Nanobody edits at the surface of a Streptococcus DUF1934 protein

A phenylalanine on a strand near the C-terminus marks the site on this target, a DUF1934 domain-containing protein from Streptococcus. The binder is a nanobody (VHH), and residues are numbered sequentially along each chain, not by an antibody scheme. Nothing here has been tested at the bench, and all structures and effects on binding are computed.

Target sequence: MDIHLRNEIDLDGQIEVVDQQFQVEVKEKDGNLYLIYSNDEAEKVVIKCDEEELVMTRFSTPKSIMRFISGKEAIVTIPTPLGIQHFVTDTKRYQLNRSDQSVQLQYELKGLENQQLFASYDLEISWK

Starting nanobody: EVQLVESGGGLVQAGGSLRLSCVASGITKGFKIAAWYRQPPGNERDWVATIYSDKKFYADSVKGRFTVSRDNAKNTLYLQMNSLEPEDTATYYCWDGIRFIWGQGTLVTVSS

Predicted starting complex, target first:
Amino acid sequence: MDIHLRNEIDLDGQIEVVDQQFQVEVKEKDGNLYLIYSNDEAEKVVIKCDEEELVMTRFSTPKSIMRFISGKEAIVTIPTPLGIQHFVTDTKRYQLNRSDQSVQLQYELKGLENQQLFASYDLEISWK
Amino acid sequence: EVQLVESGGGLVQAGGSLRLSCVASGITKGFKIAAWYRQPPGNERDWVATIYSDKKFYADSVKGRFTVSRDNAKNTLYLQMNSLEPEDTATYYCWDGIRFIWGQGTLVTVSS
Repeated sequence: MDIHLRNEIDLDGQIEVVDQQFQVEVKEKDGNLYLIYSNDEAEKVVIKCDEEELVMTRFSTPKSIMRFISGKEAIVTIPTPLGIQHFVTDTKRYQLNRSDQSVQLQYELKGLENQQLFASYDLEISWK
Repeated sequence: EVQLVESGGGLVQAGGSLRLSCVASGITKGFKIAAWYRQPPGNERDWVATIYSDKKFYADSVKGRFTVSRDNAKNTLYLQMNSLEPEDTATYYCWDGIRFIWGQGTLVTVSS
């Protein structure tokens, strides 16, 4: 079974595409779907999701956590040893389709304190 | 598709210098948030340097010896490494914080 991640990134009006595919293990527990794969750097990635939110954890050293809450902002944990501003995901649309085995995410990456927009994203995740 | 490719690694004697490059293909706006990491043999991947907008940040172990820079007309991130020491031996990785992608790494070996 493969996971496909296609992210269309809007950078100041220009679209860039990041398109990735990996072998995935799919588990379900207590209404949460778990998608488990290794990226090209052999780092474990765990996607935990339900109908309201998706949490992507990359088990790099140090680990990173991206959270997407339907219709809400969430703080992104990107570990740097610097006192840089925290990033925020502002999730505009989130849809988990269990029968189609897909997630559609539309979100913005912003600075927490100044609300500076870094980019807008249209991420499609599918597993089949 | 967007990809990052590091180059410039190799074998160098202690006290020497090396310049690493990370070329991004498939991007249009260059690097906004980008970093270098390194993984010494048998160890964890450690942060080395970050470029964030127009600011530069360094790990204490490399401050004063390494310089991160970019040329967005060439979609390239650089790491200038001077006064290299055997403990700088590692695979060096480029990371892009907007696109959340890594390069494949370039090996640097510093001999005594």

In the starting model, that phenylalanine, target F118, meets binder side chains from all three complementarity-determining regions (CDRs). Every edit is made in the nanobody, and each round is compared with the parent sequence, the best design up to that point.

Round 1. I98L and F100W, both in CDR3, are a probable wash for binding. L98 keeps the contact with target F118 and the backbone hydrogen bond to target Y121, but loses target L11. W100 stays against target M66 and lies along R58 and S64, giving up the phenylalanine's contacts with L109 and Y121 and its backbone hydrogen bond to R58. Both edits preserve hydrophobic character, which may explain the similar result. Neither is kept.

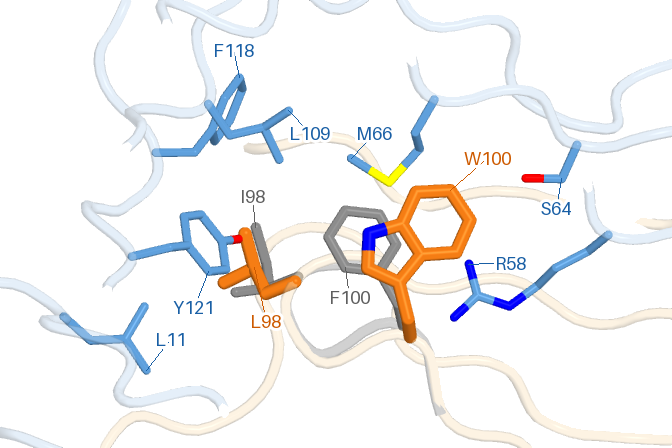
I98L and F100W near target L11, R58, M66, F118 and Y121, with old side chains in gray, new ones in orange and target residues in blue. In every panel, a dashed line is a polar contact in that particular model; the text goes by what most predictions agree on, which may be fewer bonds.

Round 2. The modeled complex suggests that K32R in CDR1, versus the parent sequence, tightens binding. Like the lysine, R32 forms a salt bridge with target D12 and a hydrogen bond to the backbone of target F118, and here it also rests against target L11. Its broad guanidinium group may serve the acid and the backbone together more easily than a single ammonium group can. Nearby, binder Y52 moves from target Q85 to F87, and binder S53 gains a hydrogen bond to target Q116. K32R is carried forward.

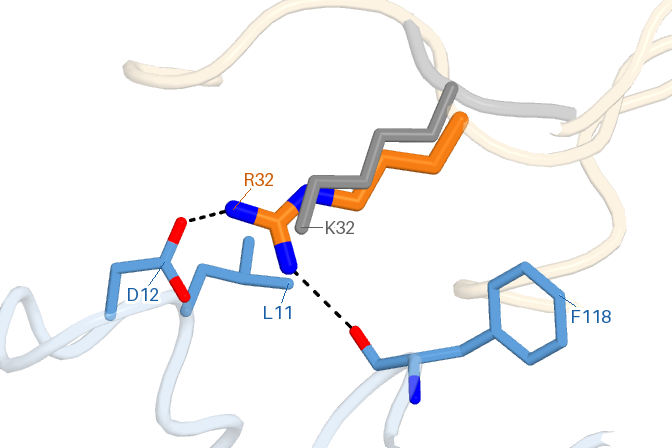
K32R with target L11, D12 and F118.

Round 3. What is modeled here is S53R in CDR2 with G97Q and F100G in CDR3, and the combination appears to enhance binding. R53 keeps the hydrogen bond to target Q116 and adds side-chain packing there. Q97 grazes target M66 and I78, where the glycine only brushed L109, while G100 gives up the ring's contacts with target R58 and M66. The nanobody shifts, bringing its framework Y37 against target S60 and letting its E44 and the backbone of its R45 hydrogen-bond to target T61. Removing the ring may permit this seating, but no edit can be credited alone. All three are kept.

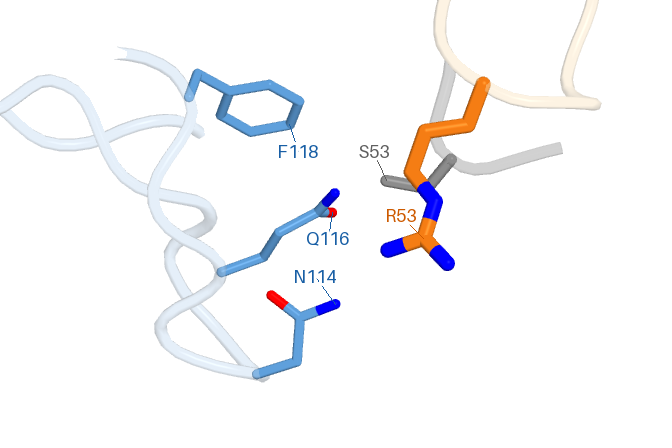
S53R with target N114, Q116 and F118.

Round 4. R99K in CDR3 is a probable large impairment of binding. R99 lies across target I9 and V18 and forms a salt bridge with target E16, whereas K99 retains only the I9 contact. The charge is unchanged, so arginine's reach and flat end group are the likely requirement. The parent sequence keeps R99.

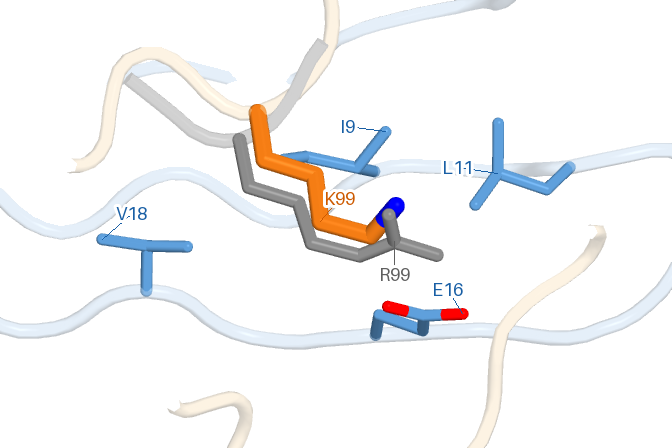
R99K with target I9, L11, E16 and V18.

Round 5. The model suggests that R32K, restoring the original CDR1 residue, loosens binding. The lysine makes the same contacts as the arginine with target L11, D12 and the F118 backbone, so the contacts do not explain the difference. The direction agrees with round 2, and R32 stays.

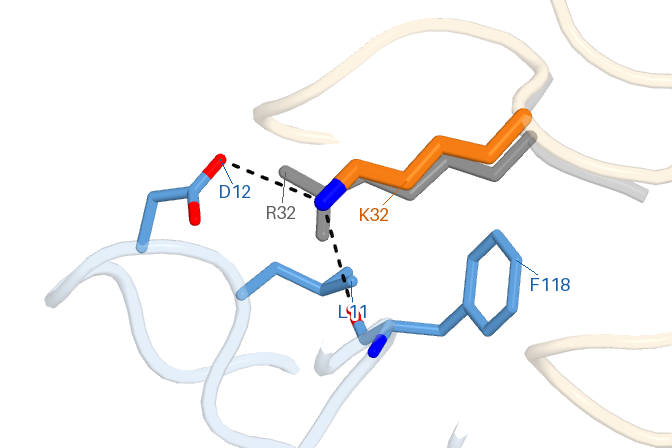
R32K with target L11, D12 and F118.

Round 6. Modeled together, R53K and F57D in CDR2 and R99N in CDR3 appear to impair binding severely. The variant cannot be placed reliably on the target, so its contacts are unknown. In the parent sequence, R53 engages target Q116, F57 lies against target P81 and Q85, and R99 pairs with target E16. Given round 4, a short, neutral residue at 99 is a plausible cause, though it is not isolated. The set is dropped.

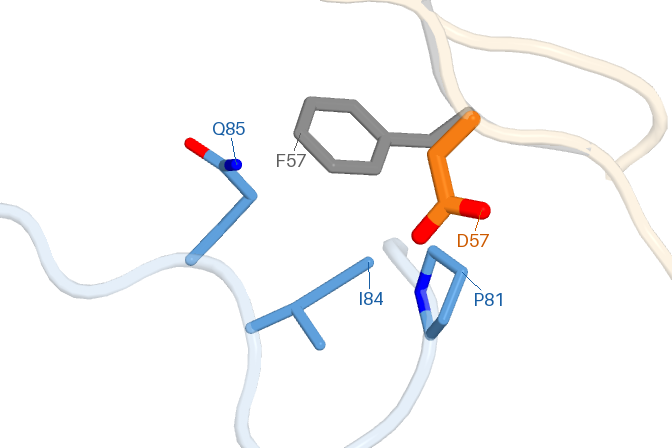
F57D, with the variant laid onto the earlier design's pose, near target P81, I84 and Q85.

Round 7. K29M and I33Y in CDR1, with R53N in CDR2, amount to a probable large loss of binding. M29 preserves the lysine's contacts with target L11 and Q14 and adds a backbone hydrogen bond to target E16. Y33 touches target F87 but no longer F118, and the shorter N53 loses the hydrogen bond to target Q116. Weaker coverage of F118 and Q116 may account for the result. None is retained.

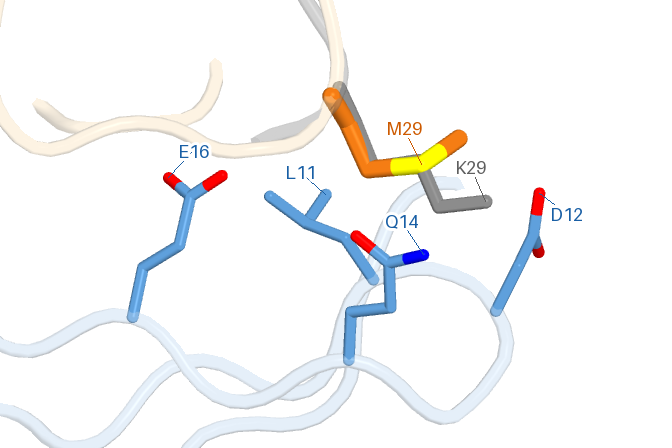
K29M with target L11, D12, Q14 and E16.

Round 8. The modeled complex suggests that R32K with Q97G, reverting one position each in CDR1 and CDR3, greatly loosens binding. K32 keeps its polar links to target D12 and F118 but leaves L11, and G97 has no stable partner. The nanobody shifts and loses the framework contacts with target S60 and T61 gained in round 3, although binder E44 still touches T61. The penalty exceeds that of R32K alone, which suggests that Q97 supports the seating despite its light contact. Both edits are discarded.

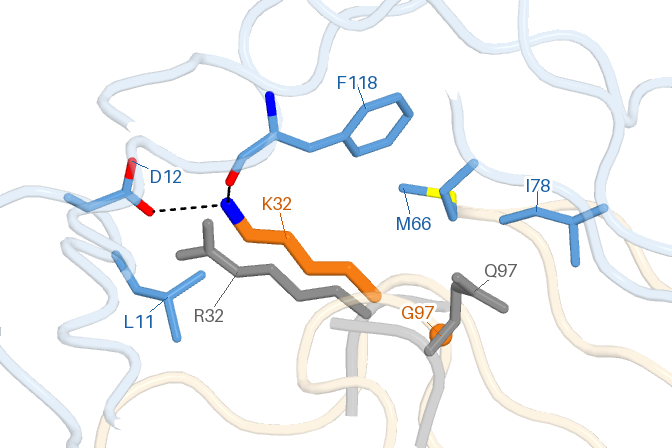
R32K and Q97G with target L11, D12, M66, I78 and F118.

Round 9. The edits modeled here are F57E in CDR2 and I98Y in CDR3, and they appear to impair binding sharply. No dependable arrangement of the complex emerges. I98 sits against target F118 with its backbone bonded to target Y121, where a tyrosine may not fit, while E57 replaces a ring beside target P81 with a charge. This round cannot separate the two, and the parent sequence stands.

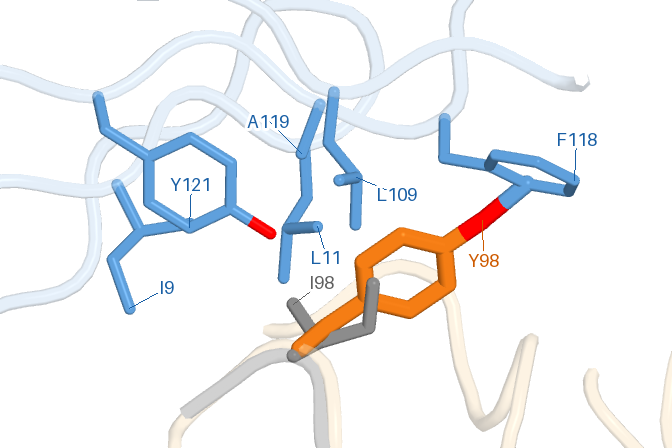
I98Y with target I9, L11, L109, F118 and Y121.

Round 10. I98F alone is a probable large impairment of binding, and the model again fails to settle on a placement. Phenylalanine is hydrophobic like the isoleucine it replaces, so shape is the likelier problem. A rigid ring may crowd target F118 and disrupt the backbone bond to target Y121, which could also explain round 9. I98F is not kept.

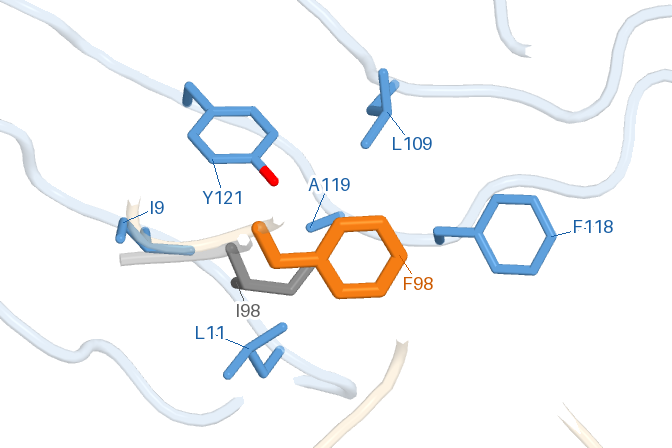
I98F with target I9, L11, L109, F118 and Y121.

Round 11. The model suggests that F57D in CDR2 with I98V in CDR3, versus the parent sequence, tightens binding. D57 still touches target P81 but leaves Q85. V98 keeps the backbone hydrogen bond to target Y121 and loses the contact with F118. These reduced contacts do not explain the gain, although a compact side chain may suit a tight space at 98. The result also argues against F57D as the sole cause of the loss in round 6. Both edits are carried forward.

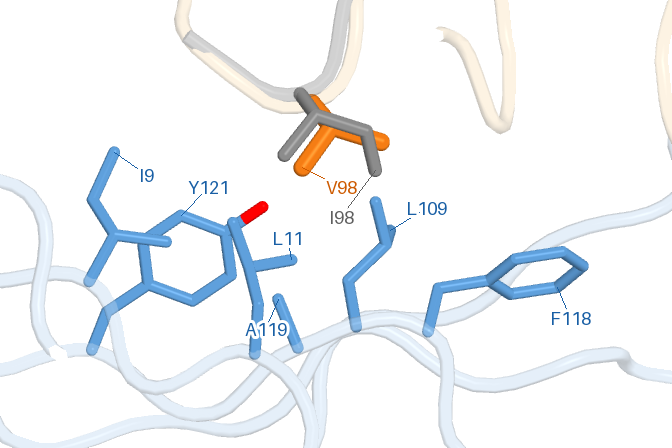
I98V with target I9, L11, L109, F118 and Y121.

Round 12. What is modeled next is T28P with R32F, both in CDR1, and the pair appears to impair binding greatly. P28 rests against target Q14 and E16, but it has neither a hydroxyl nor a backbone NH and loses the threonine's hydrogen bonds to E16. F32 keeps the target L11 contact while forfeiting the D12 salt bridge and the bond to the F118 backbone. Nonpolar contact seems a poor substitute for these polar links. Both are dropped.

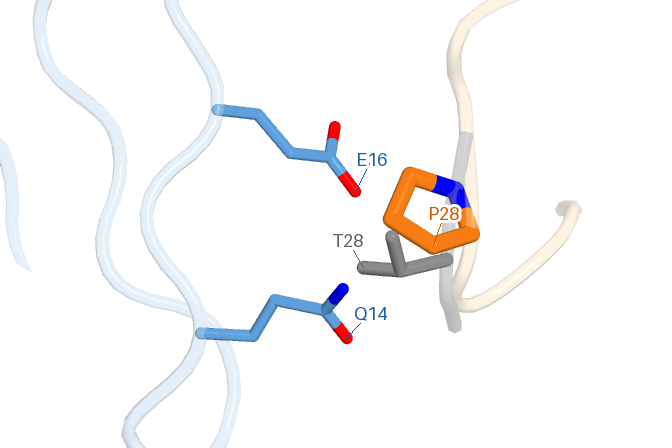
T28P with target Q14 and E16.

Round 13. I101K in CDR3 is a probable large setback for binding. I101 only skims target V18 and Q20, whereas K101 forms a salt bridge with target D40. However, the nanobody shifts, losing its Y37 contact with target S60 and the hydrogen bonds from its E44 and R45 to target T61. Binder E1 also ends up near the like charge of D40. The new ion pair apparently costs more than it returns, and I101 stays.

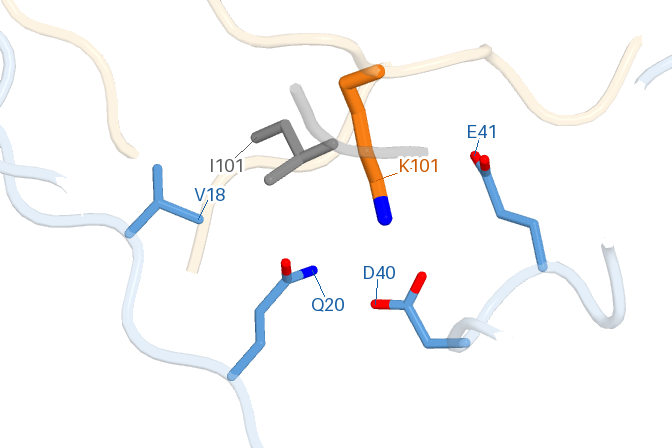
I101K with target V18, Q20, D40 and E41.

Round 14. The modeling suggests that Y52F and D57P in CDR2, with V98P in CDR3, loosen binding drastically, leaving no trustworthy pose. F52 lacks the hydroxyl through which the tyrosine likely bonds to target H86. The prolines constrain the backbone, at 57 beside target P81 and at 98 where it bonds to target Y121. Any of these could be responsible, and none is kept.

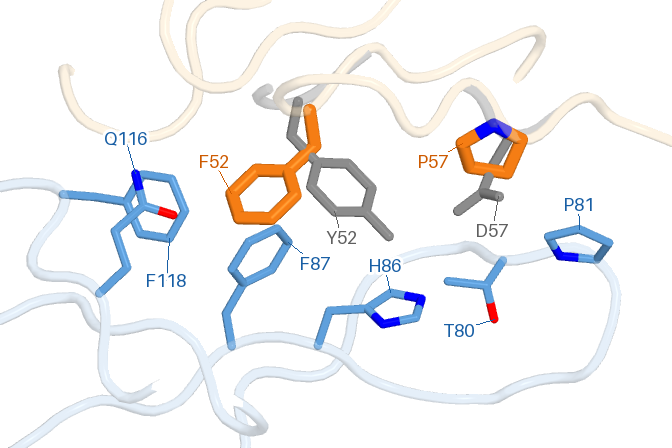
Y52F and D57P, with the variant laid onto the earlier design's pose, near target P81, H86, F87 and F118.

Round 15. R53Y in CDR2 is modeled here, and it appears to impair binding. Y53 reproduces the arginine's hydrogen bond to target Q116 and its packing against Q116 and F118, so local contacts do not account for the decline. Farther away, binder W102 leaves target D40, while binder T28 gains a hydrogen bond to target Q14. R53 is retained.

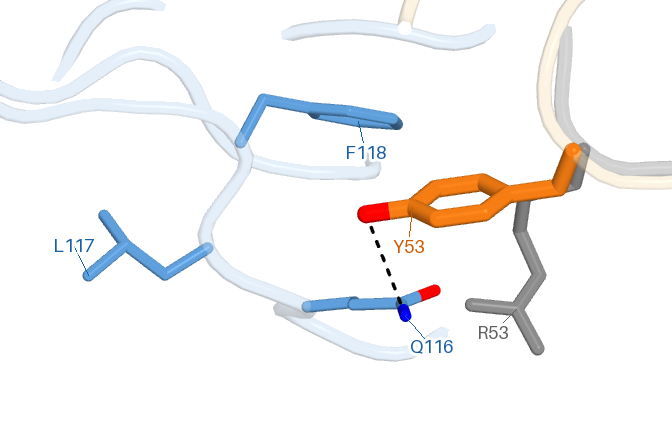
R53Y with target Q116, L117 and F118.

Round 16. R32G in CDR1 with R99Y in CDR3 is a probable severe impairment of binding, and the complex is too uncertain to yield contacts. The edits remove the arginines that pair with target D12 and E16. Even lysine is predicted to weaken binding at either position, so the loss of both charges is a reasonable explanation. Neither edit is adopted.

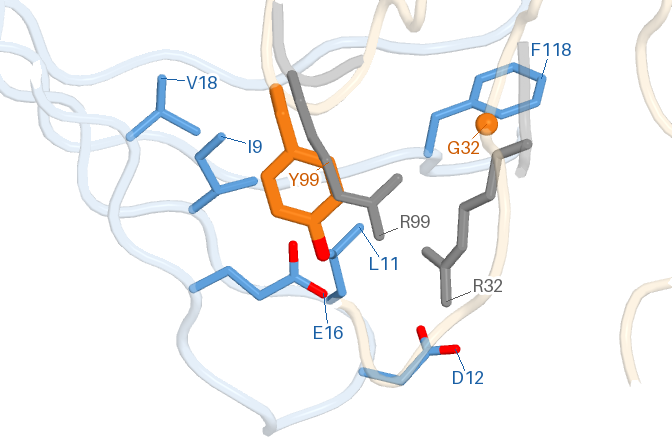
R99Y and R32G, with the variant laid onto the earlier design's pose, near target I9, L11, D12, E16 and F118.

Round 17. The model suggests that G26L in CDR1, with Y52K and D57N in CDR2, greatly loosens binding. It finds no convincing placement. G26 lies at the fringe near target E16, and N57 is close in size to the aspartate beside target P81. Removing the ring that meets target H86 and F87 makes Y52K a likely contributor, though this remains an inference. The parent sequence is unchanged.

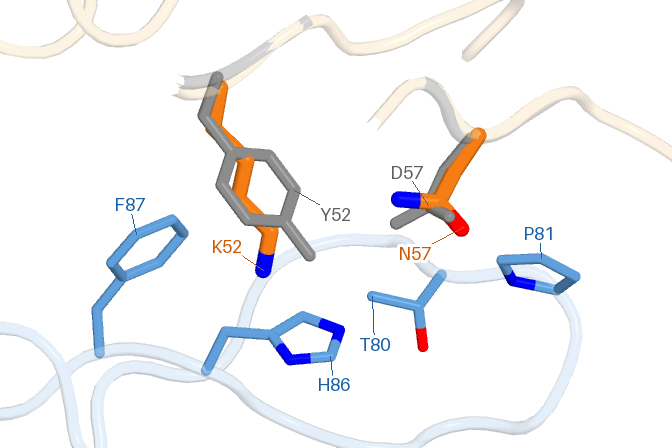
Y52K and D57N, with the variant laid onto the earlier design's pose, near target T80, P81, H86 and F87.

Round 18. R32K is modeled in the current parent sequence, and it appears to impair binding. K32 preserves the contacts with target L11, D12 and the F118 backbone, and even adds packing against F118. Elsewhere, binder Y52 leaves target H86 and binder W102 leaves target D40, so the cost may be indirect. R32 is kept.

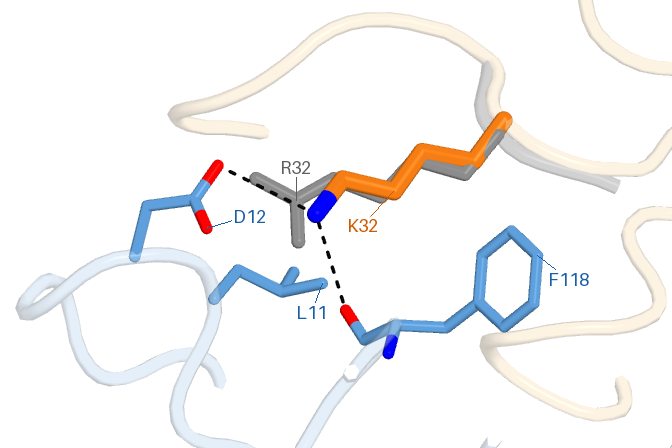
R32K with target L11, D12 and F118.

The best design overall is that of round 11, carrying K32R, S53R, F57D, G97Q, I98V and F100G. It is predicted to bind far better than the starting nanobody, and its interface is modeled with confidence.

Final nanobody: EVQLVESGGGLVQAGGSLRLSCVASGITKGFRIAAWYRQPPGNERDWVATIYRDKKDYADSVKGRFTVSRDNAKNTLYLQMNSLEPEDTATYYCWDQVRGIWGQGTLVTVSS

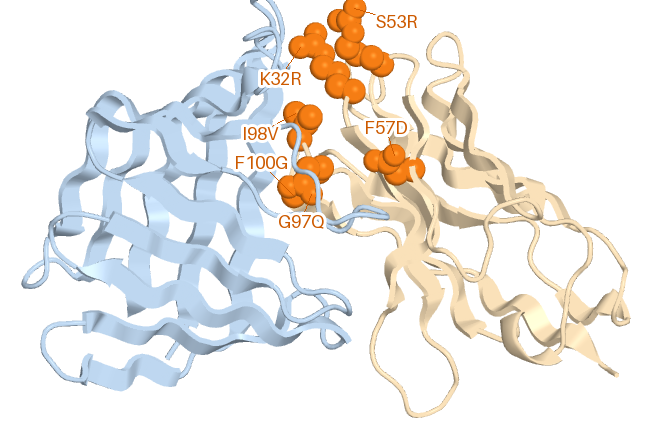
The whole final complex, with the target in pale blue, the binder in pale orange and side chains that differ from the start as orange spheres.

The predictions favor arginine at three binder positions: 32, between target D12 and the F118 backbone; 99, across target I9 to E16; and 53, against target Q116 and F118. They also favor a compact aliphatic residue at 98, with its backbone bonded to target Y121. Binder T28 bonds to target E16, binder I33 covers target F87 and F118, and binder Y52 meets target H86 and F87, although these three are only ever changed alongside other positions. The framework contributes through Y37, E44, R45 and W47 at target S60 and T61, a seating that accompanies Q97 and G100.

The predictions argue against lysine at 32 or 99, tyrosine at 53, an aromatic ring at 98, and a lysine at 101 that gains a salt bridge but displaces the nanobody. Large hydrophobic side chains appear dispensable at 57 and 100. On this surface, the models favor preserving the polar anchors and the overall seating over simply adding contacts.